A methionine on one of the target's helices offers a flexible, greasy side chain between an aspartate and a threonine. It lies within the site where a nanobody (VHH) is modelled against a DUF4268 domain-containing protein from Methanobrevibacter.

Target sequence: MASEKTVKRLQYEYWRKLNVVLIDDYPDFKPKMVKGNAYYLPLGNKFARISMSVNSIKKIQECKIIISHKQGLYNYLEQNKEQIENMVGIKLNWECKSDGNSYIGLFKYFDIVDEENWDDAIKWHLDIASMLFTEFSIWISMY

Starting nanobody: DVQLQASGGGSVQAGGSLRLSCVASQNISRFFLIGWYRQVPGSQRERVALIIDDEPDYAGSVEGRFTISRDNAKNSIYLQMNNLKPEDSAVYYCRAYRGNDYWGQGTQVTVSS

Backbone model:
């Protein structure tokens, strides 16, 4: 297991490298400095945001919409799940949790200590985030 | 900016075949999602066949009958449509996506019984 200090350094470096790719290819997003395990992006609604994250213990990367304490918005989106997934072409994980938050997204295997895999992981994070932003911004604007 | 030009539509009898082509003005290997959607008047566009992160994906209604492919050297995306049915009649649109979302102008497919 990598030390906690090493993981924090790698996370910071990962997001800095992600920002370089973001500036070049993802015009809907603006870069920002991130030091923790999660990079948040706005989604045009105060109750919803996109989270790109890494978990060094579970060895996963995750990209998801977080809906904070607004079950009406989640229910609206879930009622249209088939149409949304048909448009994006990928089955998503839809979860309503007891903490009052709801989550819509994907995860996959990723170990941040394997730096040779960073380019692919960054591409995945941004591609999924951009796809979620594009499709869900439309649906949320109609809510 | 990327431009997509779709072609290959037409009229065919049920059981027939058509091959759609979509030519991109730029390198298609850079896109996360490329492929085909279709739309009938009064309905939303629906997924037909996509290549997402290099993996093919098909709608259930076309699986086994349609095949998506690409030729990166020609910046082209193809849809081979076999055993066509009247319910396949639609305007077919190609899409290329990474960060930016590009759509072709569409090509009409009409399948008569």
């Amino acid at each position: 297991m990598a030390s906690e200090k090493t993981v924090k350094r790698l996370q910071y470096e990962y997001w800095r490298k992600l920002n370089v790719v973001l500036i070049d290819d993802y015009p809907d997003f603006k870069p920002k400095m991130v030091k923790g395990n999660a990079y948040y992006l706005p989604l045009g609604n105060k109750f919803a945001r996109i989270s790109m994250s890494v978990n060094s213990i579970k060895k996963i990367q995750e990209c998801k919409i977080i809906i904070s304490h607004k079950q009406g918005l989640y229910n609206y989106l879930e009622q249209n799940k088939e149409q949304i997934e048909n448009m994006v072409g990928i089955k998503l994980n839809w979860e309503c949790k007891s903490d009052g938050n709801s989550y819509i997204g994907l995860f996959k295997y990723f170990d941040i200590v394997d730096e040779e895999n960073w380019d692919d992981a960054i591409k995945w994070h941004l591609d999924i985030a951009s796809m979620l932003f594009t499709e869900f911004s439309i649906w949320i604007s109609m809510y | 900016d990327v431009q997509l030009q779709a072609s290959g539509g037409g009229s065919v009898q049920a059981g027939g075949s058509l091959r759609l082509s979509c030519v991109a003005s730029q390198n298609i290997s850079r896109f996360f999602l490329i492929g085909w959607y279709r739309q009938v008047p009064g309905s939303q566009r629906e997924r037909v066949a996509l290549i997402i992160d290099d993996e093919p994906d098909y709608a259930g209604s076309v699986e086994g009958r349609f095949t998506i492919s690409r030729d990166n050297a020609k910046n082209s995306i193809y849809l081979q449509m076999n055993n066509l049915k009247p319910e396949d009649s639609a305007v077919y649109y190609c899409r290329a996506y990474r960060g930016n979302d590009y759509w072709g102008q569409g090509t009409q497919v009409t399948v008569s019984s």

Every structure and binding effect here is computed, not measured. Numbering runs sequentially along each chain rather than by an antibody scheme.

That methionine is the target's Met131, which meets the binder's Phe32 and Tyr97. A second one, Met87, is held by framework residues Tyr37, Arg95 and Trp103. Mutations are always in the binder, and each mutant is compared with the parent, the best design so far.

Binding under F32W, L50A and Y97L is predicted to be impaired. Trp32 in CDR1 adds contact with the target's Ile128, while Ala50 in CDR2 loses a faint touch on its Gly89. Leu97 in CDR3 still meets Met131 and Thr134 but lacks the tyrosine's hydrogen bonds. No single mutation can be blamed, and the parent stays.

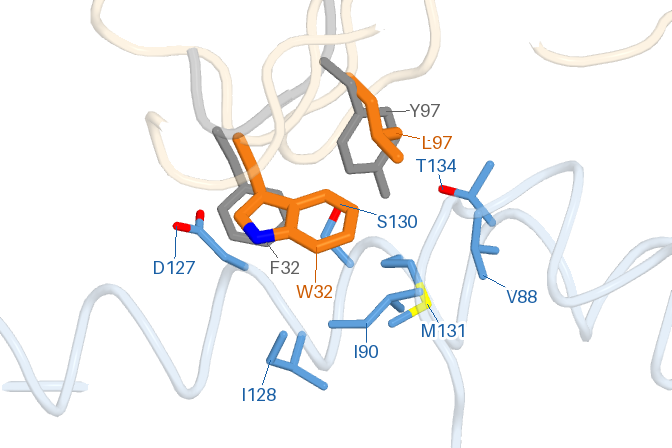
F32W and Y97L near Asp127, Ile128, Met131 and Thr134, with old side chains gray, new ones orange and target residues blue. The close-ups each come from a single predicted structure, whose polar contacts are dashed; a bond that most other predictions lack is treated as absent in the text.

There is reason to expect that R95K makes binding much weaker. Arg95, at the base of CDR3, hydrogen-bonds to the backbone of the target's Met87, and the lysine mutant cannot be placed reliably. The charge is unchanged, so arginine's reach and flat guanidinium group probably matter.

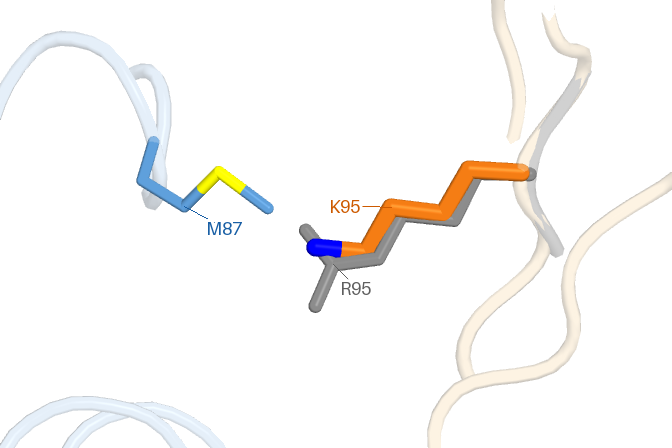
R95K laid onto the parent's pose beside Met87.

Here's what R98M, G99A and N100L do to this binder: they sharply lower predicted affinity. Arg98 in the parent forms a salt bridge with the target's Asp127 and hydrogen-bonds to its Tyr26, while its two CDR3 neighbours only graze the surface. The mutant has no dependable binding geometry, leaving the cause unresolved.

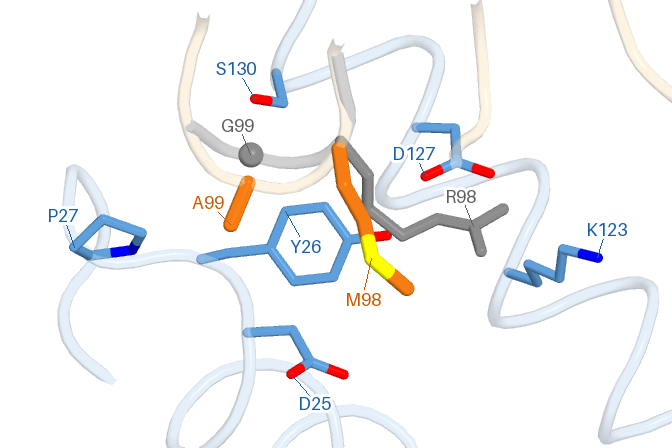
R98M and G99A laid onto the parent's pose near Tyr26, Lys123 and Asp127.

Predicted binding under Y97F is greatly improved. Phe97 keeps the ring's contacts with the target's Ser130, Met131 and Thr134 and gives up the hydrogen bonds. Burying a hydroxyl means stripping away its water, a cost those bonds may not have repaid. This mutant becomes the parent.

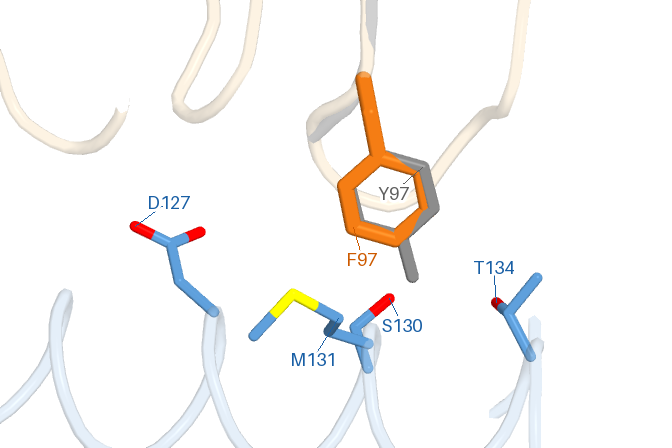
Y97F beside Ser130, Met131 and Thr134.

We can expect F32H, I52H and F97W together to make binding much weaker. In the parent, both phenylalanines lie against the target's Met131, and Ile52 in CDR2 covers its Gly89 and Ile90. The mutant's placement is uncertain. Polar histidines may suit these greasy surfaces poorly, or tryptophan may be too large.

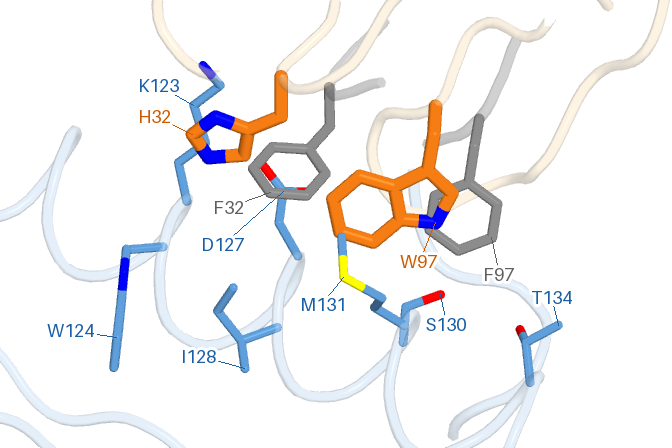
F97W and F32H near Asp127, Ile128, Met131 and Thr134.

With D57Q, F97Y and G99N, predicted affinity falls steeply. Gln57 in CDR2 merely brushes the target's Gly89 and Ile90. Tyr97 again hydrogen-bonds to Ser130 and Thr134, and Asn99 bonds to the backbone of Asp25. Undoing Y97F plausibly explains some of the loss, and extra hydrogen bonds do not rescue it.

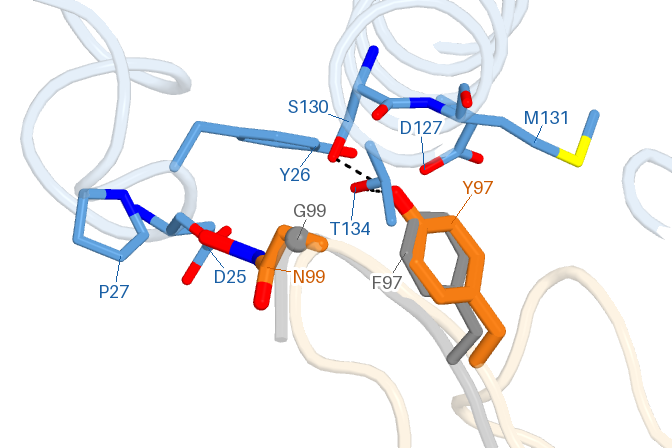
F97Y and G99N near Asp25, Tyr26, Ser130 and Thr134.

Binding under G99E is predicted to be severely impaired. Gly99 sits lightly against the target's Asp25, Tyr26, Pro27 and Asp28, whereas Glu99 holds no lasting contact. Repulsion from those aspartates is a likely reason.

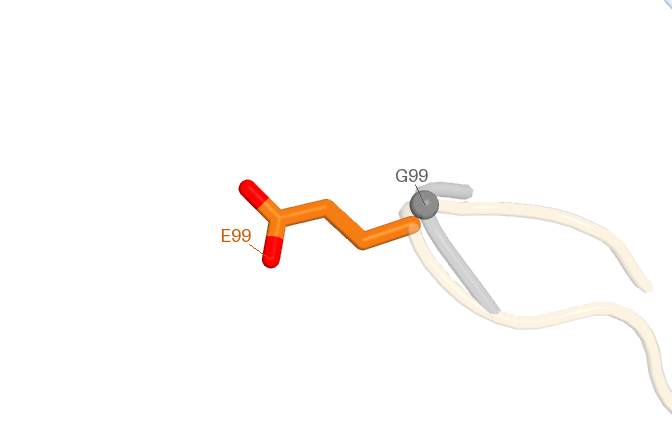
G99E with the parent laid onto the mutant's pose, where no target residue is near enough to draw.

There is reason to expect that L50M makes binding much weaker. Leucine and methionine both just skim the target's Gly89, so the contacts do not explain the drop.

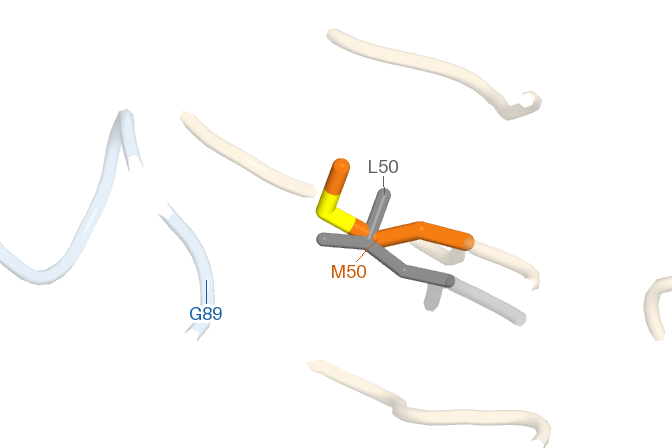
L50M beside Gly89.

Here's what F32T, I52H and D57T do: they lower predicted affinity. Thr32 hydrogen-bonds to the target's Asp127 but abandons Ile128 and Met131. His52 only grazes Ile90, and Thr57 has no persistent contact. The binder's Arg98 also loses its salt bridge. Reduced hydrophobic contact may be responsible.

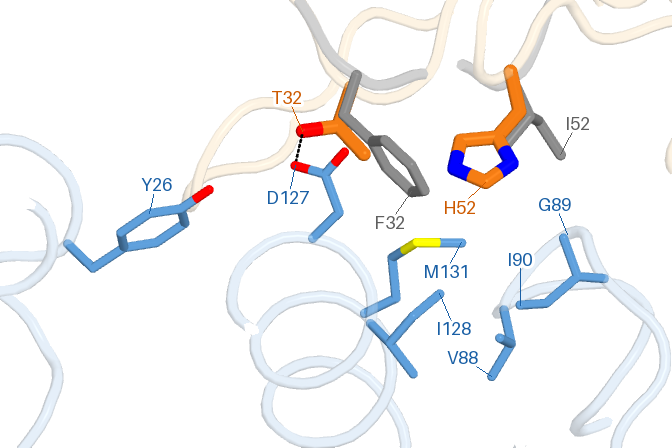
F32T and I52H near Gly89, Ile90, Asp127 and Met131.

Modelled binding under F32Y, L50F and D101Y is impaired. Tyr32 keeps the target's Ile128 and Met131 but loses Asp127, and Phe50 finds no steady partner. Tyr101 in CDR3 newly reaches Val88, Met131 and Thr134. Meanwhile the binder's Tyr37 lets go of Met87, which may outweigh that gain.

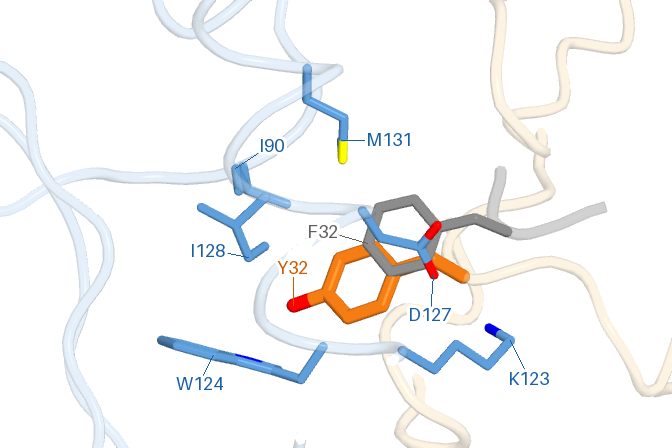
F32Y near Asp127, Ile128 and Met131.

F32R is expected to make binding much weaker. The mutant has no trustworthy docked position. Although the target's Asp127 could pair with arginine, the lost ring also covered Ile128 and Met131, which are probably poor company for a charge.

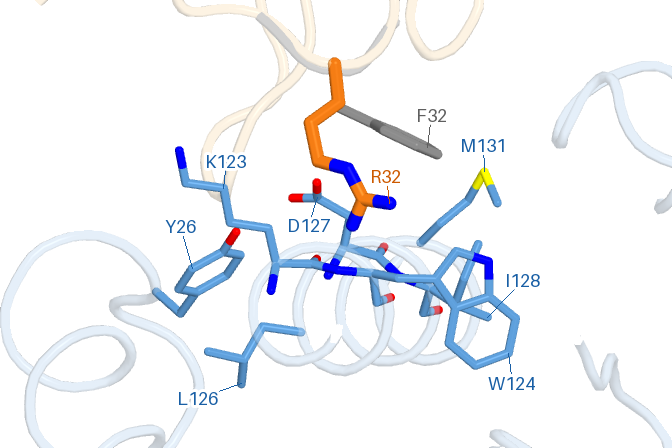
F32R laid onto the parent's pose near Asp127, Ile128 and Met131.

Here's what D57N does: it raises predicted affinity. Asp57 hardly meets the target's Gly89, but Asn57 hydrogen-bonds to its backbone. The amide has almost the same shape, sheds the charge and can donate a hydrogen bond, which likely accounts for the gain despite a lost bond between the binder's Arg45 and the target's Asn86. This is the new parent.

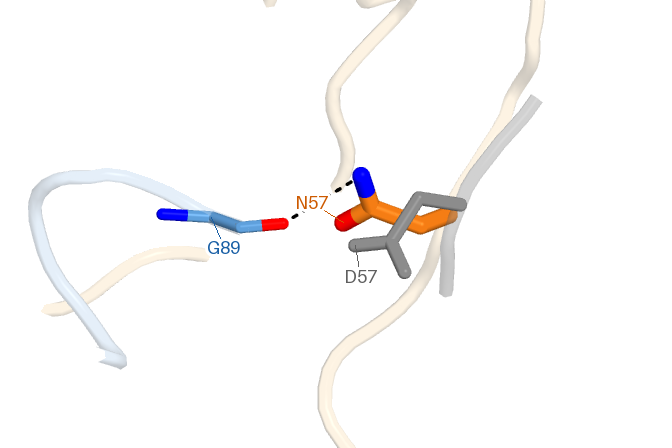
D57N beside Gly89.

Binding under G99A is predicted to be roughly preserved. Ala99 rests on the target's Tyr26, where glycine made only glancing contact. A methyl group seems to fit without adding much, and the parent keeps its glycine.

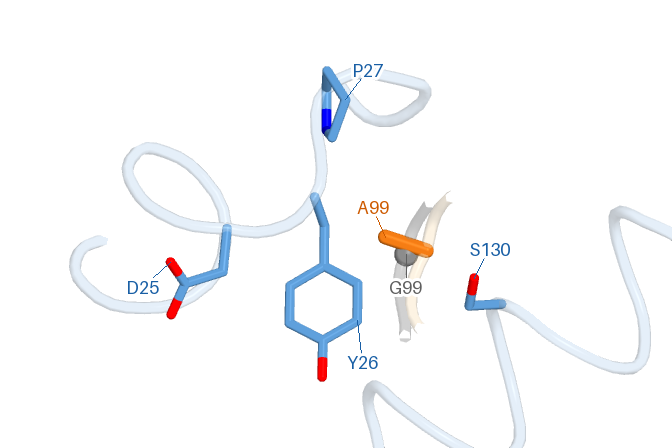
G99A near Asp25, Tyr26 and Pro27.

There is reason to expect that I52V, R98Y and G99A make binding stronger. Val52 still covers the target's Gly89 and Ile90, and Ala99 meets Tyr26. Tyr98 lies against Asp25 and hydrogen-bonds to it, giving up arginine's salt bridge with Asp127 but also its like-charge encounter with Lys123. The binder's Arg30 gains a backbone hydrogen bond to that lysine. G99A alone changed little, which points toward the other mutations without separating them. All three carry forward.

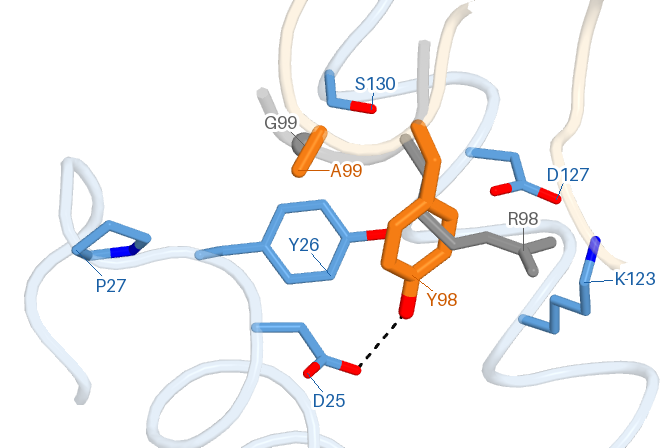
R98Y and G99A near Asp25, Tyr26, Lys123 and Asp127.

Y98L lowers this binder's predicted affinity. Leu98 loses the target's Asp25 and only brushes Tyr26 and Asp127. Tyrosine's reach and hydroxyl apparently suit this polar edge better than a purely greasy side chain.

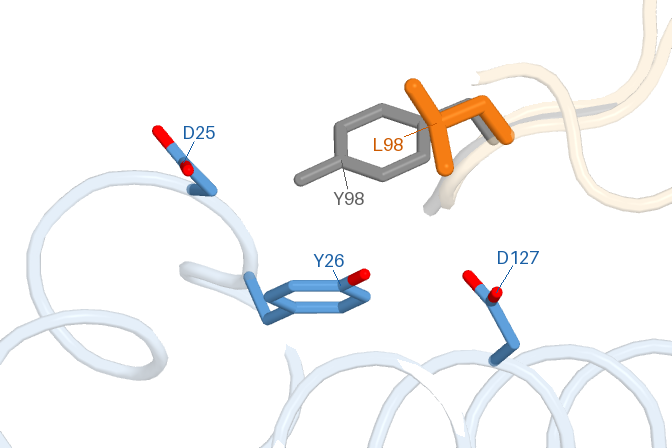
Y98L near Asp25, Tyr26 and Asp127.

Binding under R30E, F32I and Y98R is predicted to be impaired. Glu30 in CDR1 loses arginine's contact with the target's Lys123, despite having the opposite charge to that lysine. Ile32 no longer reaches Ile128. Arg98 regains the Asp127 salt bridge but leaves Asp25 and again sits near Lys123. Any of these could contribute.

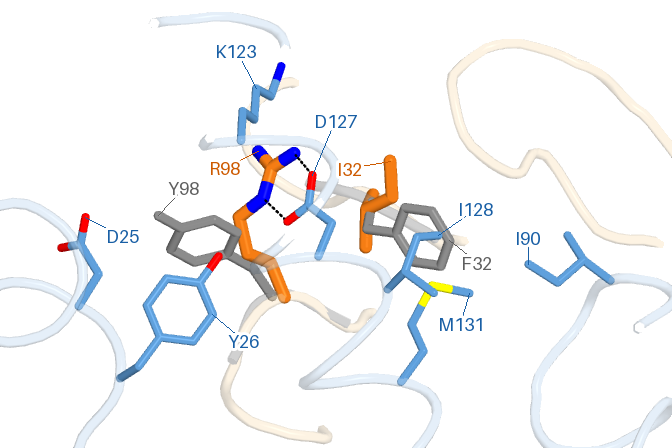
F32I and Y98R near Asp25, Lys123, Asp127 and Ile128.

We can expect L50N to make binding weaker. Asn50 skims the target's Gly89 as leucine does, and the binder's Arg45 loses its backbone hydrogen bond to Asn86. The direct contacts explain little, though leucine may help support the binder's own surface.

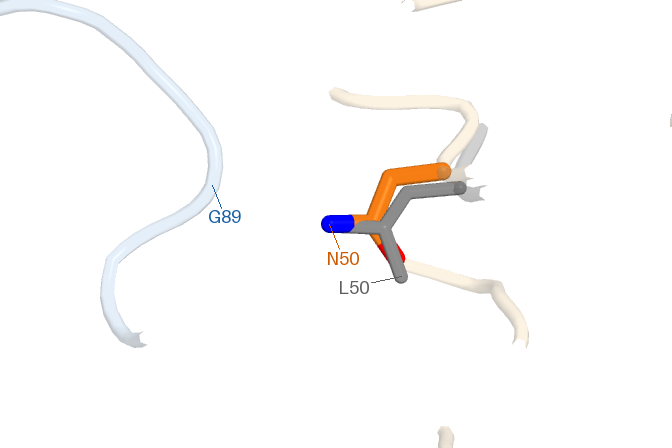
L50N beside Gly89.

The best design overall carries I52V, D57N, Y97F, R98Y and G99A. It has a confidently modelled interface and is predicted to bind much better than the starting nanobody.

Final sequence: DVQLQASGGGSVQAGGSLRLSCVASQNISRFFLIGWYRQVPGSQRERVALIVDDEPNYAGSVEGRFTISRDNAKNSIYLQMNNLKPEDSAVYYCRAFYANDYWGQGTQVTVSS

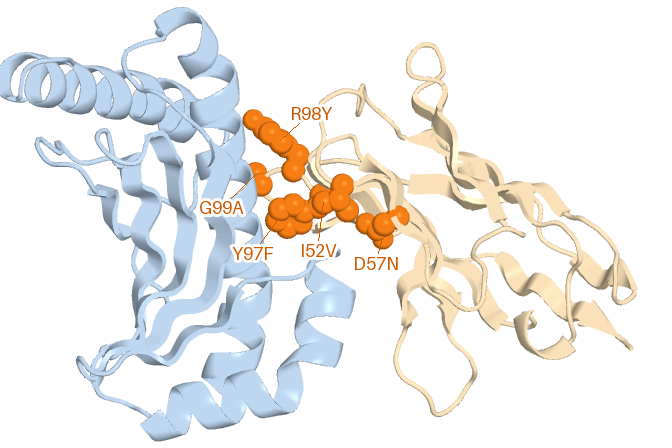
The final complex, with the target pale blue, the binder pale orange and side chains that differ from the start as orange spheres.

The predictions favor covering the target's Met131 with plain aromatic rings, namely phenylalanines at binder positions 32 and 97. Around the target's Met87, they favor keeping Arg95, and the best design also retains Tyr37 and Trp103. The Gly89 and Ile90 loop appears to want a branched hydrophobic residue at binder position 52 and asparagine at 57 to engage its backbone. Toward the target's Asp25 and Tyr26, the favored pairing is tyrosine at 98 with a small, uncharged residue at 99.

They argue against arginine at binder position 32, lysine at 95, a ring hydroxyl at 97, leucine at 98 and glutamate at 99. They also favor leaving Leu50 alone, however little of the target it touches.